# Side-chain replacements in a minibinder against universal stress protein F

The target was universal stress protein F from *Oceanobacillus*.

Target sequence: MSMNILVAYDGSDLSKKAVEEAKEQVKLAEDAIVHVVTVISNGGPTVNAALARAFMDDLAEEARPAIHEIYKDLEADGIACETEVLIDYSFRNPGSKVIEYAKEKEIDLIVLGSRGLGGVGRFLLGSVSTQIVHQSACKVLVVK

Starting binder sequence: MLAFIIVTLLRDGSWYVEVVVQPDPSKYNGDRSGKLRSSKYLKTKDEAVDLVMQIDAIIDEAHDADSAELAVARLEELFNQ

Predicted structure:
Amino acid sequence: MSMNILVAYDGSDLSKKAVEEAKEQVKLAEDAIVHVVTVISNGGPTVNAALARAFMDDLAEEARPAIHEIYKDLEADGIACETEVLIDYSFRNPGSKVIEYAKEKEIDLIVLGSRGLGGVGRFLLGSVSTQIVHQSACKVLVVK
Amino acid sequence: MLAFIIVTLLRDGSWYVEVVVQPDPSKYNGDRSGKLRSSKYLKTKDEAVDLVMQIDAIIDEAHDADSAELAVARLEELFNQ
């Protein structure tokens, strides 16, 4: 039975280190699948709901090439990988999207950076890491 | 400086928090042979989260060799209460 490892990725240096740590965790596992997940939860500078959703959809499309490059890097190392872009249209609860994915995919280990890009970055992992540590049922490894 | 914070809910309902610190990132090889490895068992999730947040704040102050050594010393004190 494969070990499922989730990496929360937002393009930050810490999230890149989290990908590298997941590769090391694969070496420790007998058989593993790495899930690279990006969460879009930034509605942009507007309070208009329709414009915010359109902005998040645009961010999701912009994120797909980046996580595909990570998929290719993992594939080159012989690591089984799935990728997913999650969109939190509430832009208030990105951690719940990750936790829901983790339950659905039976994730055994979540690897993430303690902090994303500065507080108003596109992919704000800081609040996600806090929420995942607080609410996740599986093992969590935070990279600093 | 590289650091890894591990948080696990144990079968008896208690919480396990571990920190591993590699002050020199060029020595990282994935086996977590860091300079500091400390752990603590906690009764509640709130205690585990509080510890993680304190660990995170201490590590955030490390930017060079001197501040990394200070962070290690502060983490040792934090785990030795």

Every structure and binding effect described here was computed, not measured.

## 1. D56→Q

The first variant put glutamine in place of D56, a residue in the binder's first helix that lay against target K144 and formed a salt bridge with it. The replacement was predicted to diminish binding greatly. The model could no longer place the binder with confidence, which suggests that a neutral amide was a poor substitute for the negative charge beside that lysine.

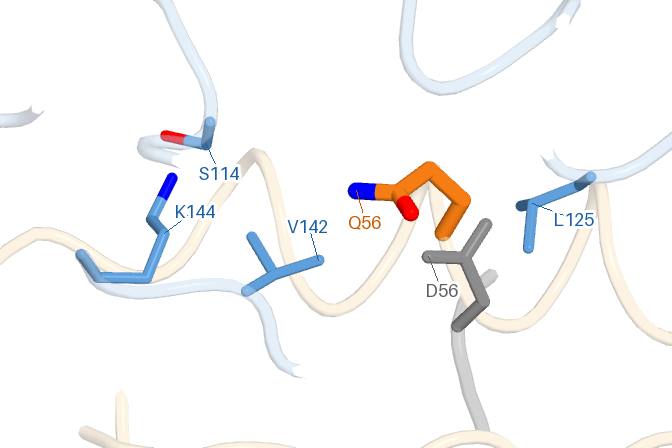
D56→Q, with the old side chain in gray, the new one in orange, and target S114, L125, V142 and K144 in blue. These views use one predicted model apiece and draw its polar contacts as dashes; the text goes by what most predictions agree on, which may be fewer bonds.

## 2. G30→E

Binder G30, a loop residue with no lasting contact with the target, became glutamate. Predicted binding was essentially unchanged, and the starting design was retained. The glutamate found no steady partner either, probably because it sat too far from the interface.

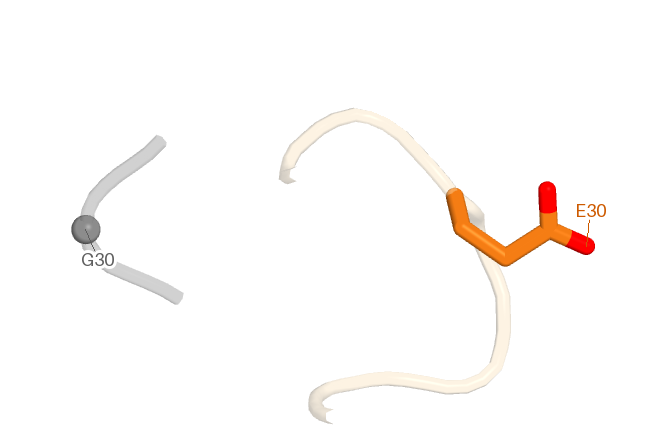
G30→E, with the old binder overlaid on the new pose and no target residue near enough to draw.

## 3. I5→V

In the binder's first strand, I5 made a backbone hydrogen bond with target V142. Shortening it to valine made the design far less likely to bind, by the model. No reliable pose emerged, so contacts could not explain the loss.

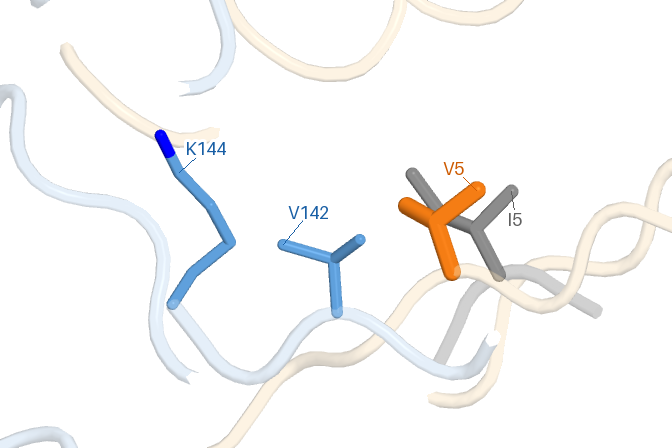
I5→V beside target V142 and K144.

## 4. T8→E

Farther along that strand, T8 only grazed target K139. The variant with glutamate here was far superior by the score and became the best design so far.

E8 rested against K139, although binder V7 lost its contact with target V133 and binder R32 its salt bridge with target E21. The longer side chain probably reached the lysine more easily. Opposite charges may have helped too, though no salt bridge was modelled between them.

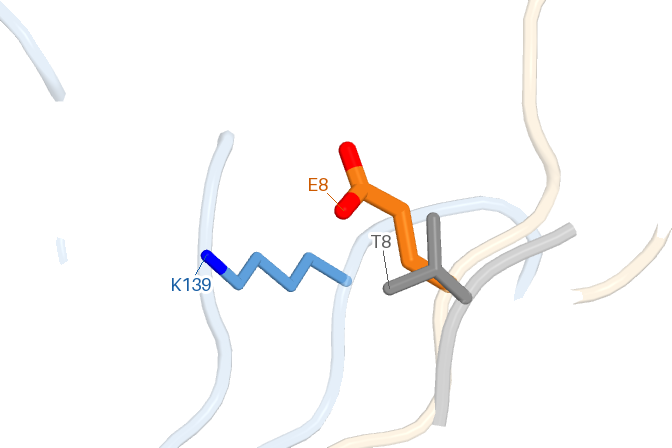
T8→E beside target K139.

## 5. D60→P

Proline replaced D60, which formed salt bridges from the binder's helix to target R115 and K144. This was expected to hurt binding badly. P60 held no steady contact, and gains elsewhere, including a bridge from binder E61 to target R115, did not compensate. Losing the charge was a likely cause, and proline, which lacks a backbone NH, may also have strained the helix.

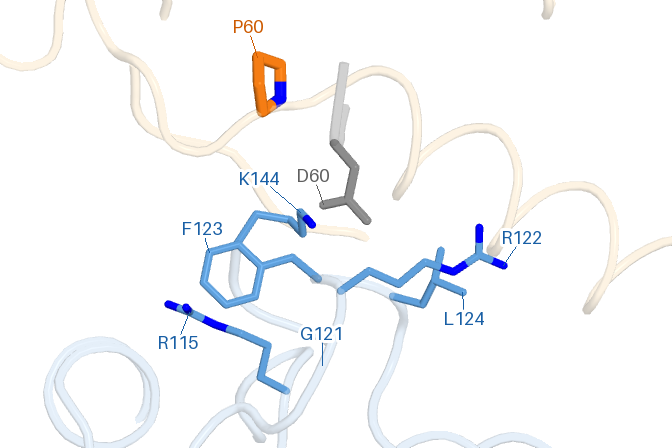
D60→P with target R115, G121 to L124, and K144.

## 6. L9→P

Binder L9, in the first strand, had no stable contact with the target and was changed to proline. The replacement was predicted to boost binding and was carried forward with E8.

P9 nestled against target C138 and binder V7 against target V140, while binder D60 lost its bridge to target R115. Proline often disrupts strands, but here its rigid ring may have held the chain in a shape that suited the target's loop.

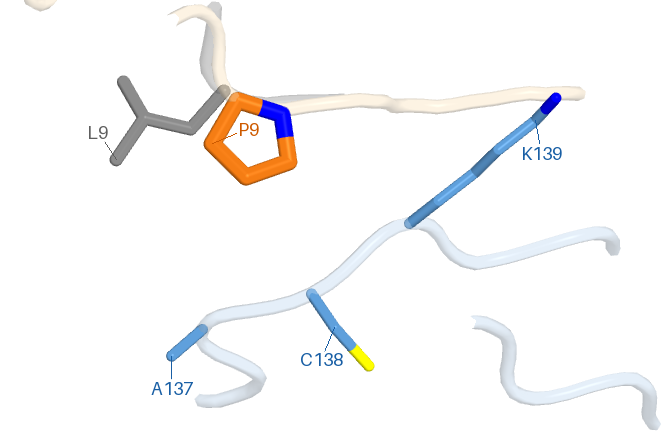
L9→P near target A137, C138 and K139.

## 7. D60→L

In the best design so far, binder D60 formed salt bridges with target R122 and K144. Leucine at this position was far inferior by the score. It leaned on target F123, but this hydrophobic contact apparently could not make up for the lost charge pairing.

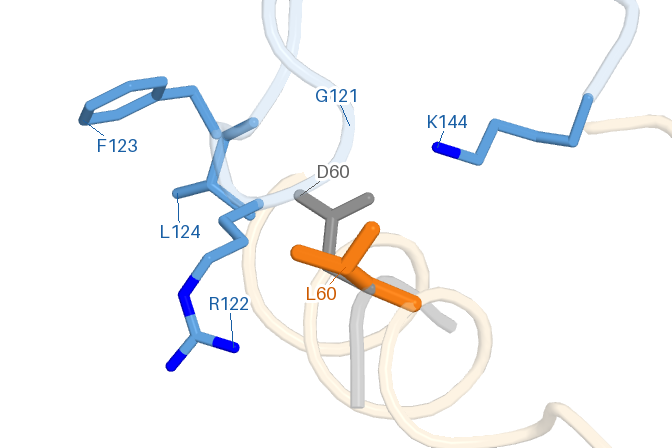
D60→L with target G121 to L124 and K144.

## 8. D60→I

The same aspartate, partner of target R122 and K144, next became isoleucine. By the model, this variant was much less likely to bind. I60 made no persistent contact, and binder D56 no longer lay against K144. The positively charged patch again seemed to favor an acid.

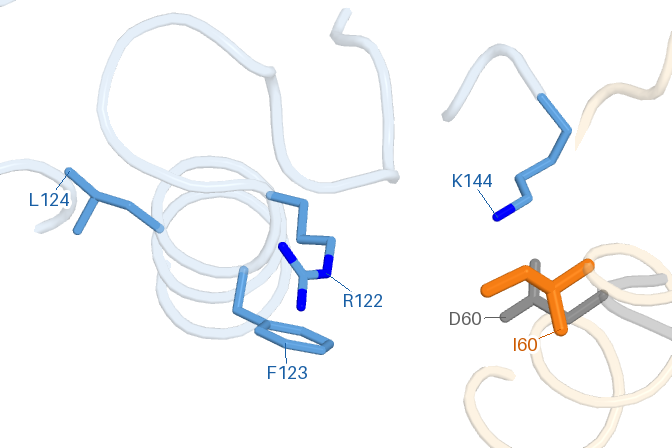
D60→I with target R122, F123, L124 and K144.

## 9. I5→V

Valine was tried again at binder I5, the backbone partner of target V142, now with E8 and P9 present. It was predicted to diminish binding sharply.

The backbone hydrogen bond survived, but binder V7 and D56 lost their packing against target V140 and L124, respectively. Isoleucine's extra carbon may help to seat the strand, although the contacts at position 5 did not explain so large an effect.

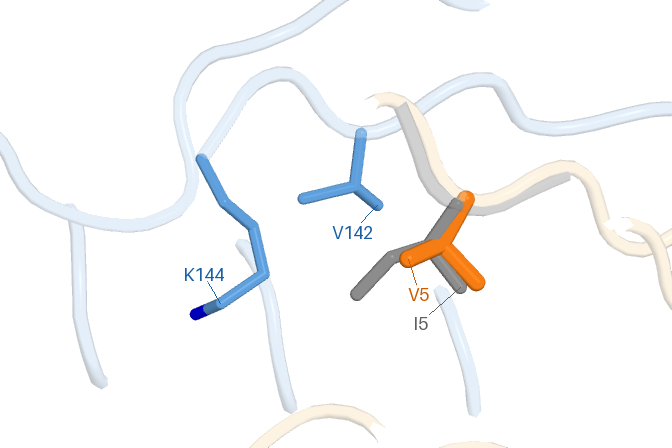
I5→V in the design carrying E8 and P9, beside target V142 and K144.

## 10. D60→V

This variant exchanged binder D60, with its bridges to target R122 and K144, for valine. The change was expected to hurt. V60 merely brushed target G116 and K144, while binder R32 regained its bridge to target E21. As with the other replacements here, the missing carboxylate was the simplest explanation.

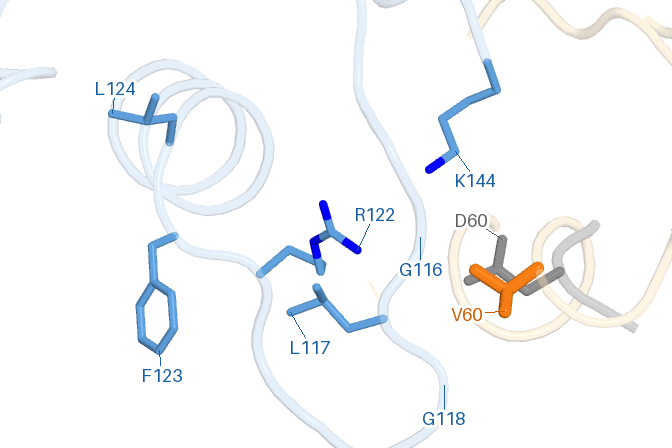
D60→V with target G116 to G118, R122 to L124, and K144.

## 11. D56→I

By now binder D56 lay against target L124, L125 and K144, with a hydrogen bond to the L125 backbone and a salt bridge to K144. Replacing it with isoleucine gave a far inferior design by the score. I56 only skimmed target S114 and K144. A hydrocarbon side chain can make neither polar interaction, which probably accounted for the drop.

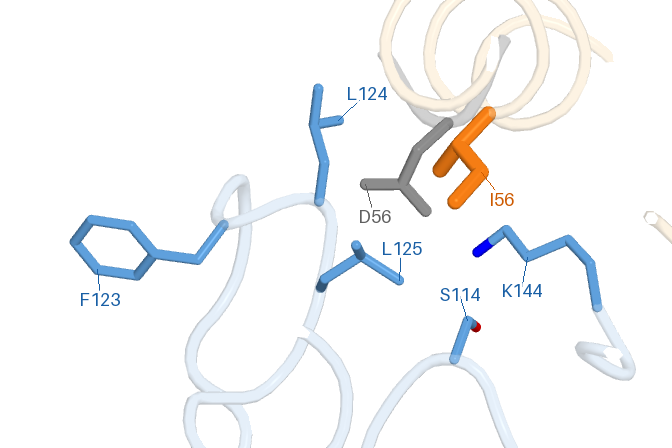
D56→I among target S114, F123, L124, L125 and K144.

## 12. E8→M

Methionine took the place of binder E8, which rested on target K139. The model judged this variant less likely to bind. M8 still lay against the lysine, though binder V7 lost its packing with target V140. Since both side chains were long enough to reach K139, the comparison suggests that glutamate's charge contributed as well.

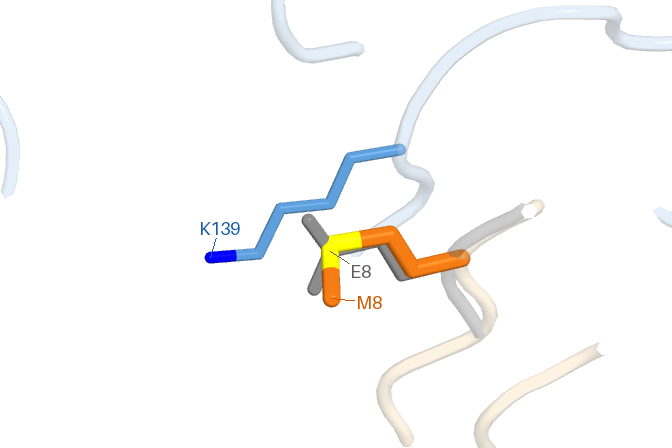
E8→M beside target K139.

## 13. D56→E

Binder D56, which engaged target L124, L125 and K144, was lengthened by one carbon to glutamate. This was predicted to diminish binding. E56 still touched K144 but made neither the salt bridge nor the hydrogen bond to L125. The site evidently favored a charge held at aspartate's shorter reach.

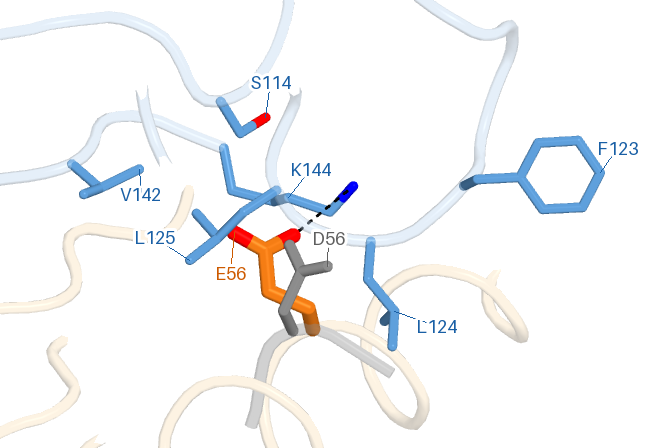
D56→E among target S114, F123 to L125, V142 and K144.

## 14. P9→V

Binder P9, seated against target C138, was changed to valine. The replacement was expected to hurt considerably. V9 made only glancing contact with target S136 and A137, and a restored bridge from binder D60 to target R115 did not offset the loss. Neither leucine nor valine settled against C138, so proline's shape probably mattered more than hydrophobicity alone.

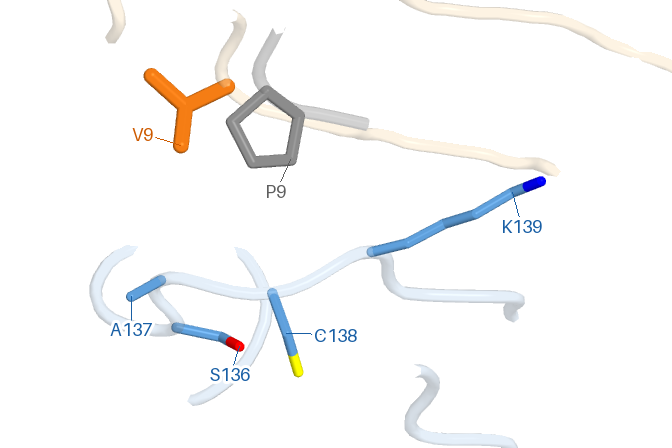
P9→V near target S136, A137, C138 and K139.

## 15. I6→W

In the binder's first strand, I6 lay across target K139 and L141. A tryptophan variant was inferior by the score. W6 kept those contacts and also reached target Q25 and L109, but binder V7 lost its packing against target V140. The bulky ring may have disturbed the strand's fit even as it touched more of the target.

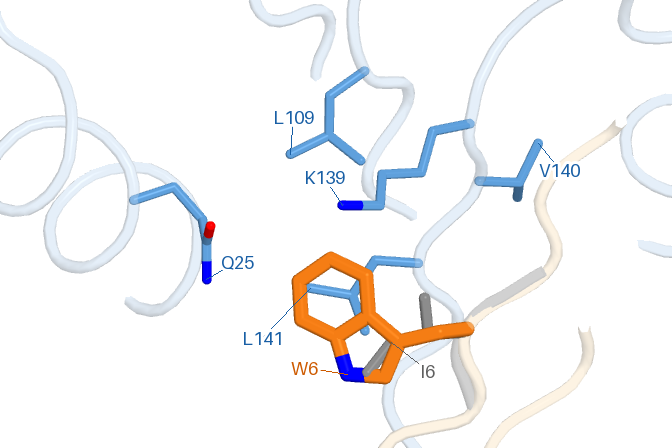
I6→W with target Q25, L109, K139, V140 and L141.

## 16. V52→Y

Tyrosine replaced V52, a residue of the binder's helix that scarcely reached target L125 and V133. The variant was more likely to bind, by the model, and became the best design so far.

Y52 pressed against target V133 and V142, its ring probably filling hydrophobic space that valine had left open. Elsewhere, binder L2 met target K17 and binder R32 bridged to target E21, while binder M53 and D56 gave up packing against target L125 and L124, respectively. Binder V7 also lost its packing with target V140, so that loss alone was unlikely to explain the earlier setbacks.

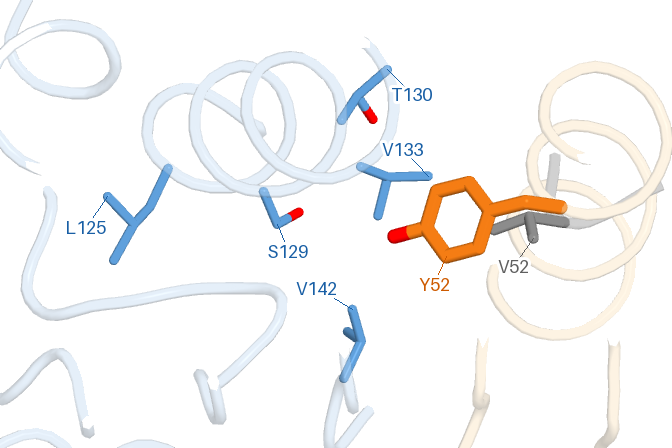
V52→Y with target L125, S129, T130, V133 and V142.

## 17. L2→K

At the start of the binder's first strand, L2 touched target K17. Changing it to lysine left predicted binding about the same, and leucine was kept. K2 had no steady partner, binder K27 came near the like charge of K17, and several other contacts shifted. The leucine contact seemed to contribute little.

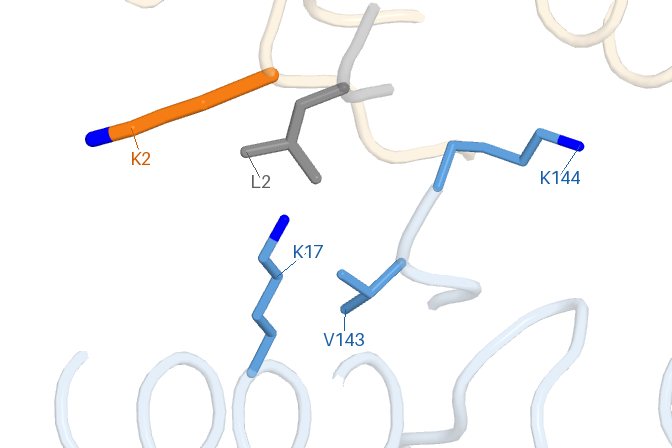
L2→K near target K17, V143 and K144.

## 18. I6→E

Binder I6, in contact with target K139 and L141, became glutamate. The variant was comparable by the score and was not adopted. E6 stayed against K139 and formed a salt bridge with it, but the L141 contact disappeared, as did the bridge from binder R32 to target E21. Gains and losses may have roughly cancelled.

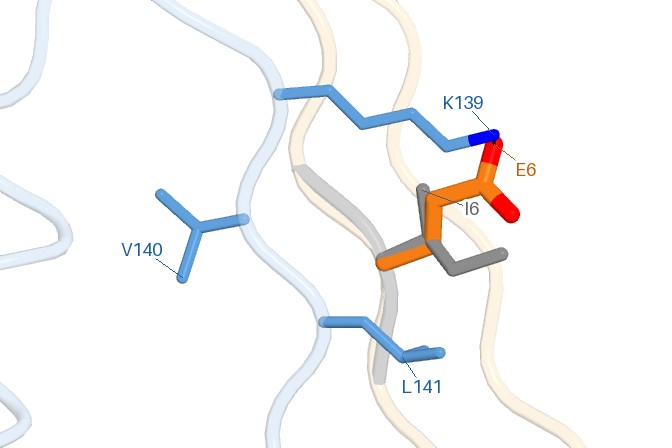
I6→E beside target K139, V140 and L141.

## The resulting design and what the target favors

The best design overall carried T8→E, L9→P and V52→Y. By the model, it was far more likely to bind than the starting design, and its interface was predicted with confidence.

Final binder sequence: MLAFIIVEPLRDGSWYVEVVVQPDPSKYNGDRSGKLRSSKYLKTKDEAVDLYMQIDAIIDEAHDADSAELAVARLEELFNQ

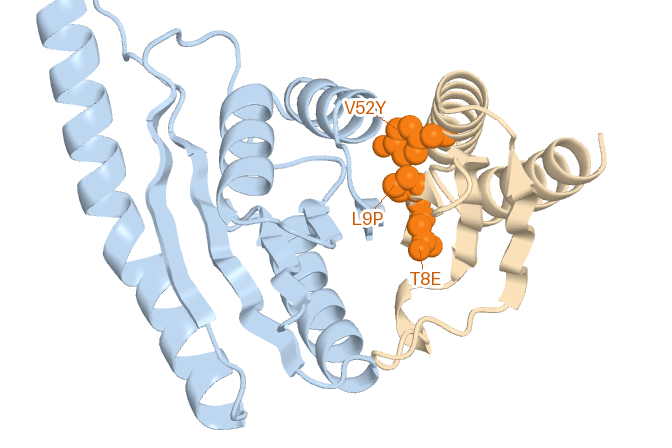
The final complex, with the target in pale blue, the binder in pale orange, and the side chains changed from the start as orange spheres.

The predictions favored a binder strand paired with the target's strand, through backbone hydrogen bonds from binder A3, I5 and V7 to target K144, V142 and V140. Binder F4 covered target L141 and V143, while binder K45 and V49 met target H134, though none of these three was varied.

Along the binder's strand, the model preferred isoleucine at position 5, glutamate at 8 beside target K139, and proline at 9 against target C138. Position 6 accepted isoleucine or glutamate, and positions 2 and 30 were indifferent to the replacements tried. On the helix, it favored the large aromatic side chain of tyrosine at 52, over target V133 and V142, and aspartates at 56 and 60, facing target K144.

The predictions argued against removing either of those helix charges, lengthening D56, shortening I5, exchanging E8 for methionine or P9 for a branched hydrophobic residue, and crowding position 6 with tryptophan.